# Binding a DUF736 domain with a minibinder

This site on a DUF736 domain-containing protein from Alphaproteobacteria mixes hydrophobic side chains and exposed strand backbone with charged loops. A binder has to cover the nonpolar surface while compensating the polar groups it shields from water. All structures and binding effects described here are computed, with none measured.

Target sequence: MIRGTFTTTDRGYTGEIRSFGVREQVELRRVEGKDNDKAPDFRIHPADDDRIDYGAAWAKISKENRPYVSFKLTLLGGTPVYLRLFENETTPGIYELVSD

Starting binder, 93 residues: GKKYKSETVTLNVDPGGEDMSASKLRRIIKAYAKKELGKDLSPRQFELRGGKVIYRVFPKSASPEDPDALPVLKVTIDPKKPGWVFTVQQFNQ

Predicted structure:
């Protein structure tokens, strides 16, 4: 089970992904200025190394009218893991990453 | 803050039974800018806040890496309003 807690930054989001006792600090960095409408809204990196690419994320609004960020985490040689980042409705400014 | 002109517009958006993608939202904002303002603009700096989506909108030619580039619009999308109400705030240049 993968969880995470995020806050906003000037470049996007920063936070921690937690899985099976492992904690990883990550940054979502906005992807700007691309003409391709299919381009992701964010790339996902370790907080201390933007040369490593953990995957991509897209902004969406759910059928229930809730904005979220859809994560596609791509592990080396593995199947992508899909997650959703939602703003916590009782704690504004805190964002929670949950499994898809 | 500096003074700016603000206008609220309703851009009737049909989600179509699927989750609304960022590419569709950006397309809607770009179409509004071209039709109503005569400008080629690029929505950027996506933010989720208070159940709403916020974009800062720049000239398409402005480099995302330019720290002096200024947005020309701020667009706030409230998906809980019928037709999805867009609030467009036009900054003075």

Target residues are labelled as such, and all others belong to the binder. Each round edits the parent sequence, meaning the best design so far.

## 1. P15K, P79F

Both prolines sit in loops: P15 has no steady contact, while P79 rests against target I61, N65 and P67. The variant scores above the start and becomes the parent sequence. F79 keeps that packing and adds a backbone hydrogen bond to target N65, which K15 grazes, while V53 leaves target I61. Engaging the asparagine may help, but neither edit is isolated.

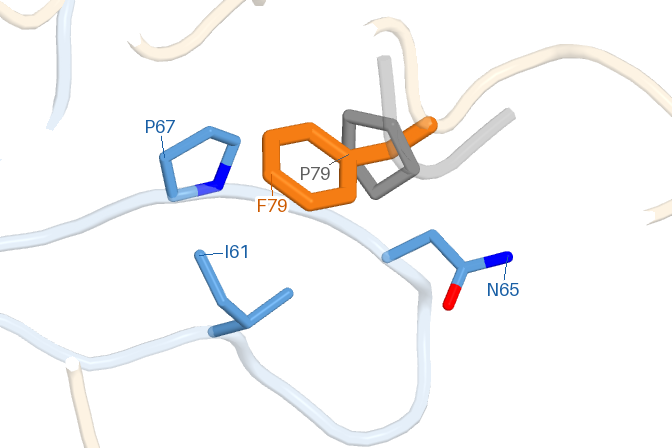
P79F beside target I61, N65 and P67, with the old side chain gray, the new one orange and target residues blue. Throughout, dashed lines are the polar contacts of just the one model drawn; the text counts only contacts that most of the models share.

## 2. S21A, R26I, G50S

Loop residue S21 skims target A59 and K60, R26 in helix 1 forms a salt bridge with target D41, and the G50 loop backbone hydrogen-bonds to target E87. This set is inferior by the score and is dropped. A21 and S50 preserve their contacts, but I26 has none, and K30 loses its bridge to target D35. The missing charge pairs are the likely cost.

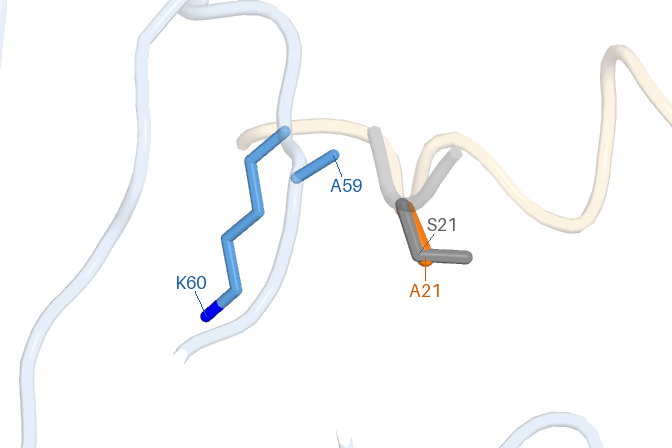
S21A beside target A59 and K60.

## 3. K15Q, R44N, F46Y

K15 grazes target N65, and R44 in strand 2 lies against target E32. Loop residue F46 covers target F42 and A59, with its backbone bonded to target R30. The result scores far below the parent sequence. Q15 bonds to the backbone of target S62, but Y46 loses target F42, and N44, Q45 and P64 all lose grip on target E32. The added hydroxyl may suit the nonpolar patch poorly.

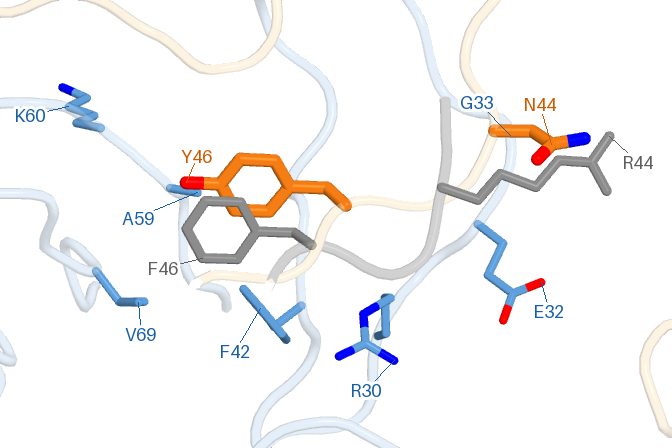
F46Y and R44N near target R30, E32, F42 and A59.

## 4. M20F, L48K, F79Q

The M20 loop backbone pairs with that of target I61. L48 in strand 3 contacts target P67, E87 and Y95, and F79 covers target I61, N65 and P67. These edits are predicted to destabilize the complex greatly. No reliable binding geometry emerges, so new contacts cannot be read. Making two nonpolar contact residues polar is a plausible cause.

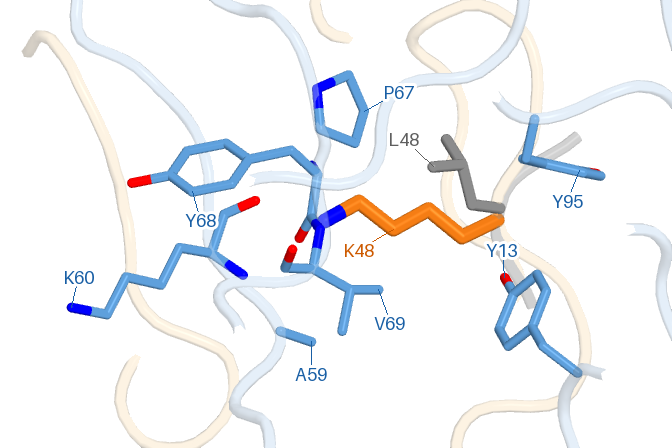
L48K, overlaid on the earlier design's pose, near target P67, Y68 and Y95.

## 5. F46W, W84L

F46 lies on target F42 and A59, while loop residue W84 touches target I61 and hydrogen-bonds to target N65. By the score, the pair is far inferior. W46 trades target F42 for target Y13, L84 makes no steady contact, and G51 loses its bond to target E87. One side chain may be too bulky and the other too short.

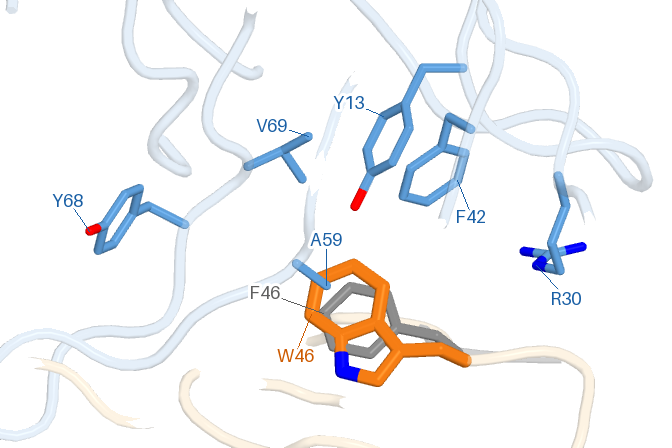
F46W among target Y13, R30, F42 and A59.

## 6. S23D, Q89E

S23 in helix 1 touches and hydrogen-bonds to target D37; Q89 in strand 6 has no steady partner. The edits are predicted to stabilize the complex, and both carry forward. D23 forms a salt bridge with target K34, which may outweigh its closeness to the like charges of target D37 and D41. E89 stays unengaged, and the bridge from K30 to target D35 lapses.

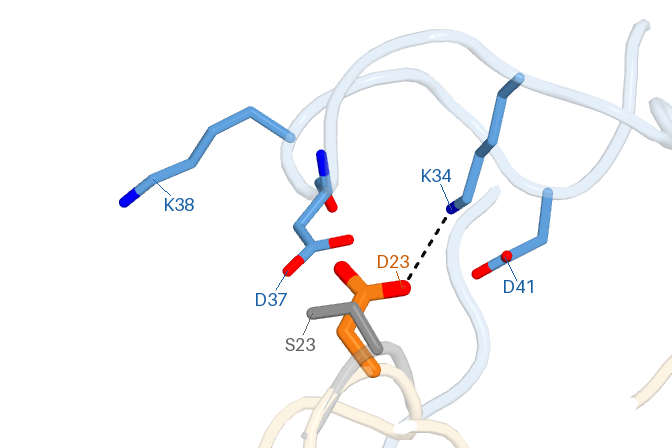
S23D among target K34, D37 and D41.

## 7. G50N, P64H, W84E

In the loops, G50 bonds to target E87, P64 leans on target E32 and G33, and W84 meets target I61. The variant scores far below the parent sequence. N50 keeps its backbone bond and H64 adds a bond to target G33, but E84 loses contact, and R44 and Q45 lose interactions with target E32. Replacing a ring with a charge beside hydrophobic target I61 is a likely liability.

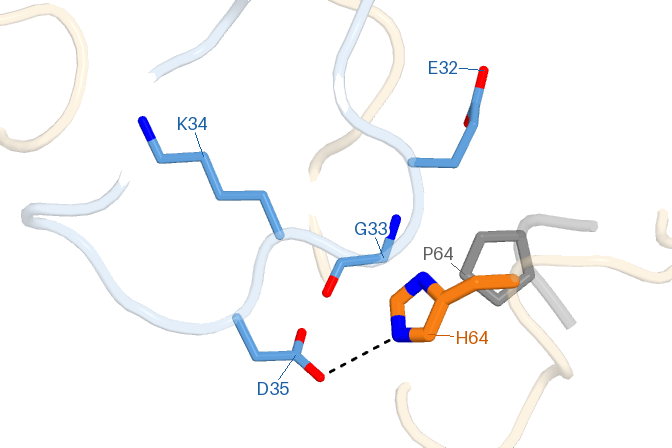
P64H beside target E32 and G33.

## 8. K15Y, D19S, F46P

K15 touches target N65, and F46 covers target F42 and A59. Loop residue D19 contacts target S62, hydrogen-bonds to target K63 and Y68, and pairs with the charge of target R84. Strong destabilization of the complex is predicted, and the binder cannot be placed with confidence. Serine probably cannot sustain the aspartate's network, while proline restricts the backbone and removes its amide hydrogen.

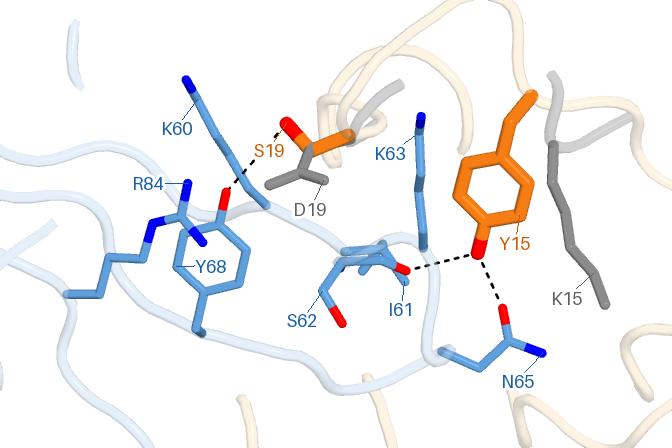
D19S and K15Y near target S62, K63, N65, Y68 and R84.

## 9. M20V, F46I, G50N

M20, F46 and G50 make backbone bonds to target I61, R30 and E87, respectively, and F46 also covers target F42 and A59. Superior by the score, this variant becomes the parent sequence. Those bonds survive, V20 and D19 gain packing against target I61, and I46 retains target F42, although L48 loses contacts with target Y13 and Y95. The branched side chains may fit more snugly, but the credit cannot be divided.

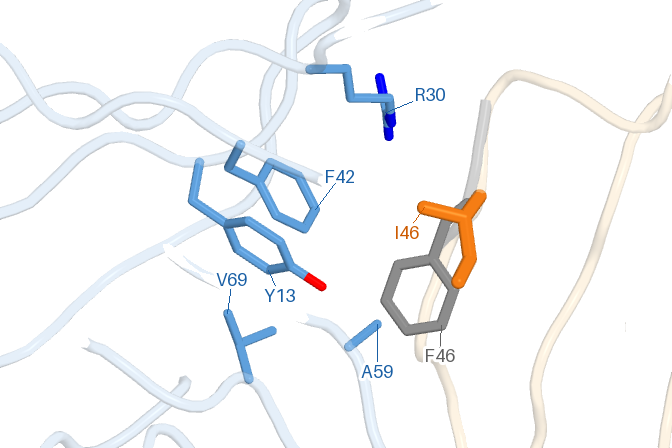
F46I beside target R30, F42 and A59.

## 10. E65D, K80R, W84F

Loop residues E65 and K80 lack steady contacts, while W84 rests on target I61. The variant scores about level with the parent sequence, which is retained. D65 and R80 remain unengaged, and F84 only brushes target I61 and N65. K30 regains target D35 as D23 loses target K34, so the salt bridge changes may cancel.

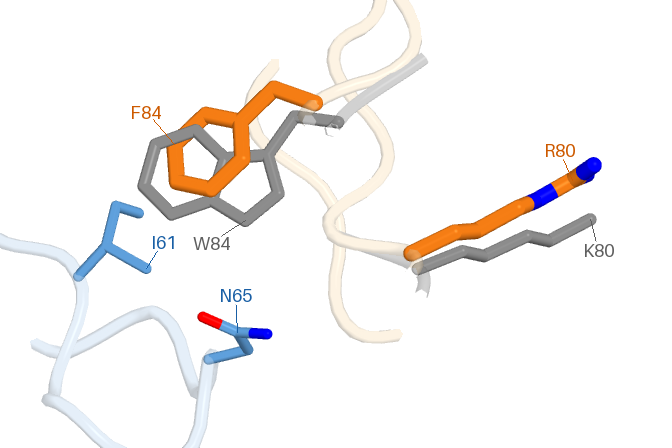
W84F and K80R with target I61 and N65.

## 11. R26Y, R44H, F79W

R26 bridges to target D41 near the like charge of target K34, R44 skims target E32, and F79 covers target I61, N65 and P67. The combination is markedly inferior by the score. Y26 has no steady partner, H44 makes only glancing contacts, and W79 exchanges target I61 for target R66 and loses its backbone bond. The lost salt bridge and hydrophobic contact probably both matter.

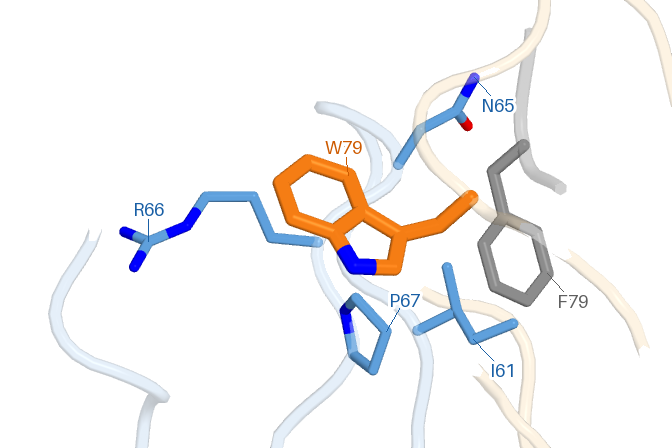
F79W beside target I61, N65, R66 and P67.

## 12. K15R, E47D, K81S

K15 hydrogen-bonds to target N65, which loop residue K81 grazes, and E47 in strand 3 brushes target R30. Predicted stability is essentially unchanged, so the parent sequence stays. R15 adds contacts with target S62 and K63, D47 touches the target lightly, and S81 disengages. L25 loses target I61, possibly offsetting the gains.

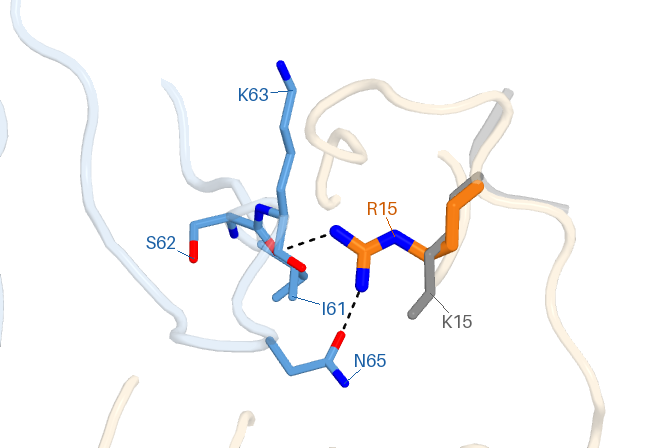
K15R near target S62, K63 and N65.

## 13. F79P, W84F, V88I

F79 and W84 share target I61, with F79 also on target N65 and P67; V88 in strand 6 has no steady contact. This set scores above the parent sequence and carries forward. P79 and F84 preserve the packing, and I88 stays unengaged. V53 regains target I61 and K30 regains target D35, while D23 loses target K34. The smaller side chains may fit better together, though the restored proline is not tested alone.

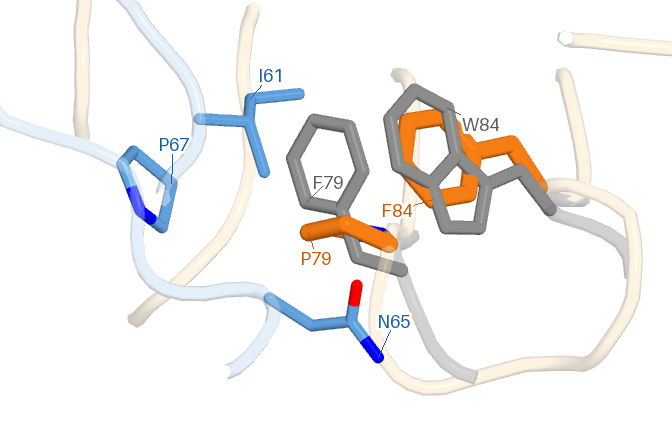
F79P and W84F beside target I61, N65 and P67.

## 14. L48Q, R49E

In strand 3, L48 lies against target P67 and Y68, and R49 hydrogen-bonds to target T8. The edits are predicted to destabilize the complex. Q48 keeps the packing and adds a bond to target Y68, but E49 loses target T8 and I46 loses target F42. Burying an amide and placing an acid near target E87 may both be costly.

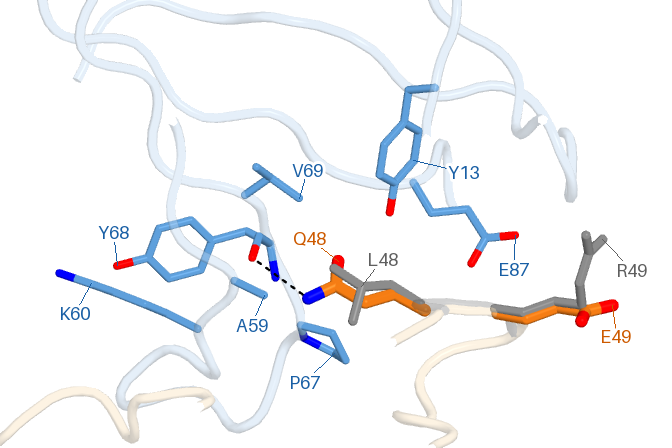
L48Q and R49E near target P67, Y68 and E87.

## 15. K30E, I46V

K30 in helix 1 pairs with target D35, and I46 touches target F42. The pair scores below the parent sequence. V46 still reaches target F42 and adds target A59, whereas E30 has no partner. Charge reversal beside an acidic loop seems the likelier cause, even though R27 gains a bridge to target D37.

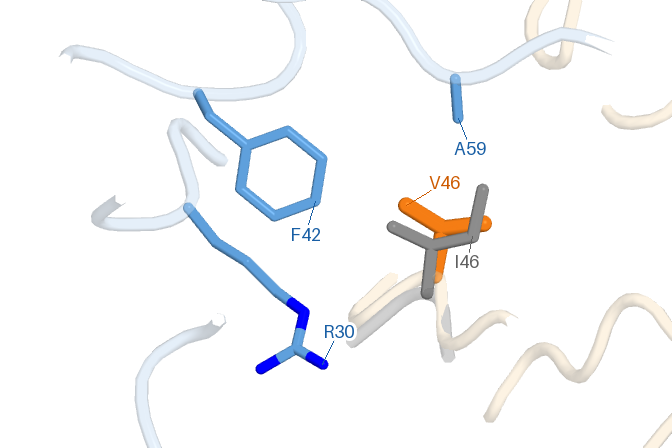
I46V beside target R30, F42 and A59.

## 16. V20E, D23Q, P79K

V20 pairs with the backbone of target I61, D23 bonds to that of target N36 and D37, and P79 covers target I61, N65 and P67. The variant is far inferior by the score, and its position on the target is uncertain. Two new charges around a hydrophobic contact offer a reasonable explanation.

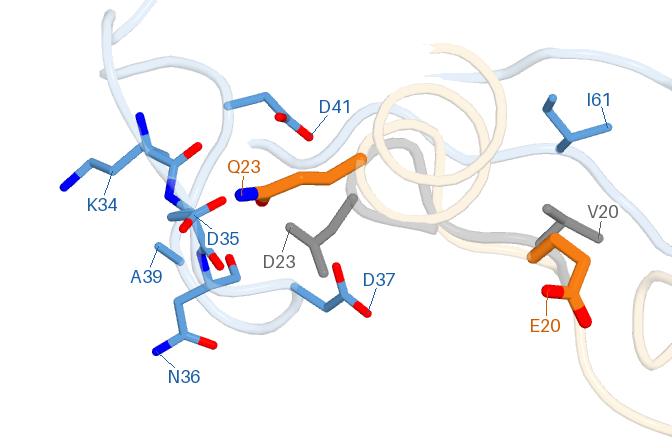
D23Q and V20E with target N36, D37 and I61.

## 17. K30Q, Q45M, L48K

K30 bridges to target D35, the Q45 loop backbone bonds to target E32, and L48 rests on target P67 and Y68. These edits are predicted to destabilize the complex severely, leaving no dependable model of the contacts. L48K also appears in round 4, which suggests that lysine fits poorly here without isolating its effect.

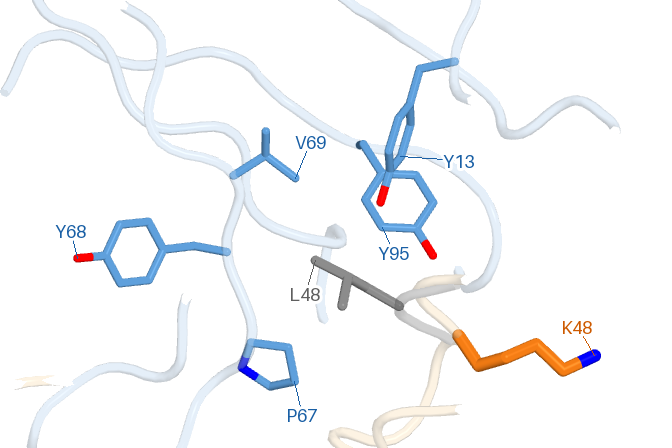
L48K near target P67, Y68 and Y95.

## The final design and what the predictions favor

The best design comes from round 13. It scores far above the start, has a confidently predicted interface, and carries P15K, M20V, S23D, F46I, G50N, W84F, V88I and Q89E.

Final sequence: GKKYKSETVTLNVDKGGEDVSADKLRRIIKAYAKKELGKDLSPRQIELRNGKVIYRVFPKSASPEDPDALPVLKVTIDPKKPGFVFTIEQFNQ

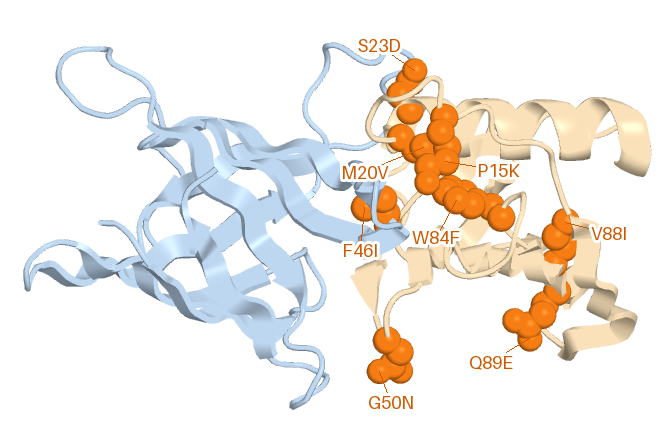
The final complex, with the target pale blue, the binder pale orange and side chains that differ from the start as orange spheres.

The predictions favor compact nonpolar coverage of target I61 and P67, supplied by L25, L48, V53, P79 and F84. Proline or phenylalanine suits position 79, an aromatic ring suits 84, and leucine suits 48. Position 46 appears to need a moderately sized hydrophobic side chain, such as isoleucine, that reaches target F42.

Around this core, the models favor backbone hydrogen bonds from positions 20, 22, 45, 46, 48, 50 and 51, together with the polar contacts of D19 and D23. Positive charges at 26 and 30 complement target D41 and D35.

Because the edits come in groups, rules for single positions remain inferences. The predictions disfavor variants with polar or charged replacements at 20, 48, 79 or 84, with tyrosine, tryptophan or proline at 46, or without the basic residues that face the target's acids.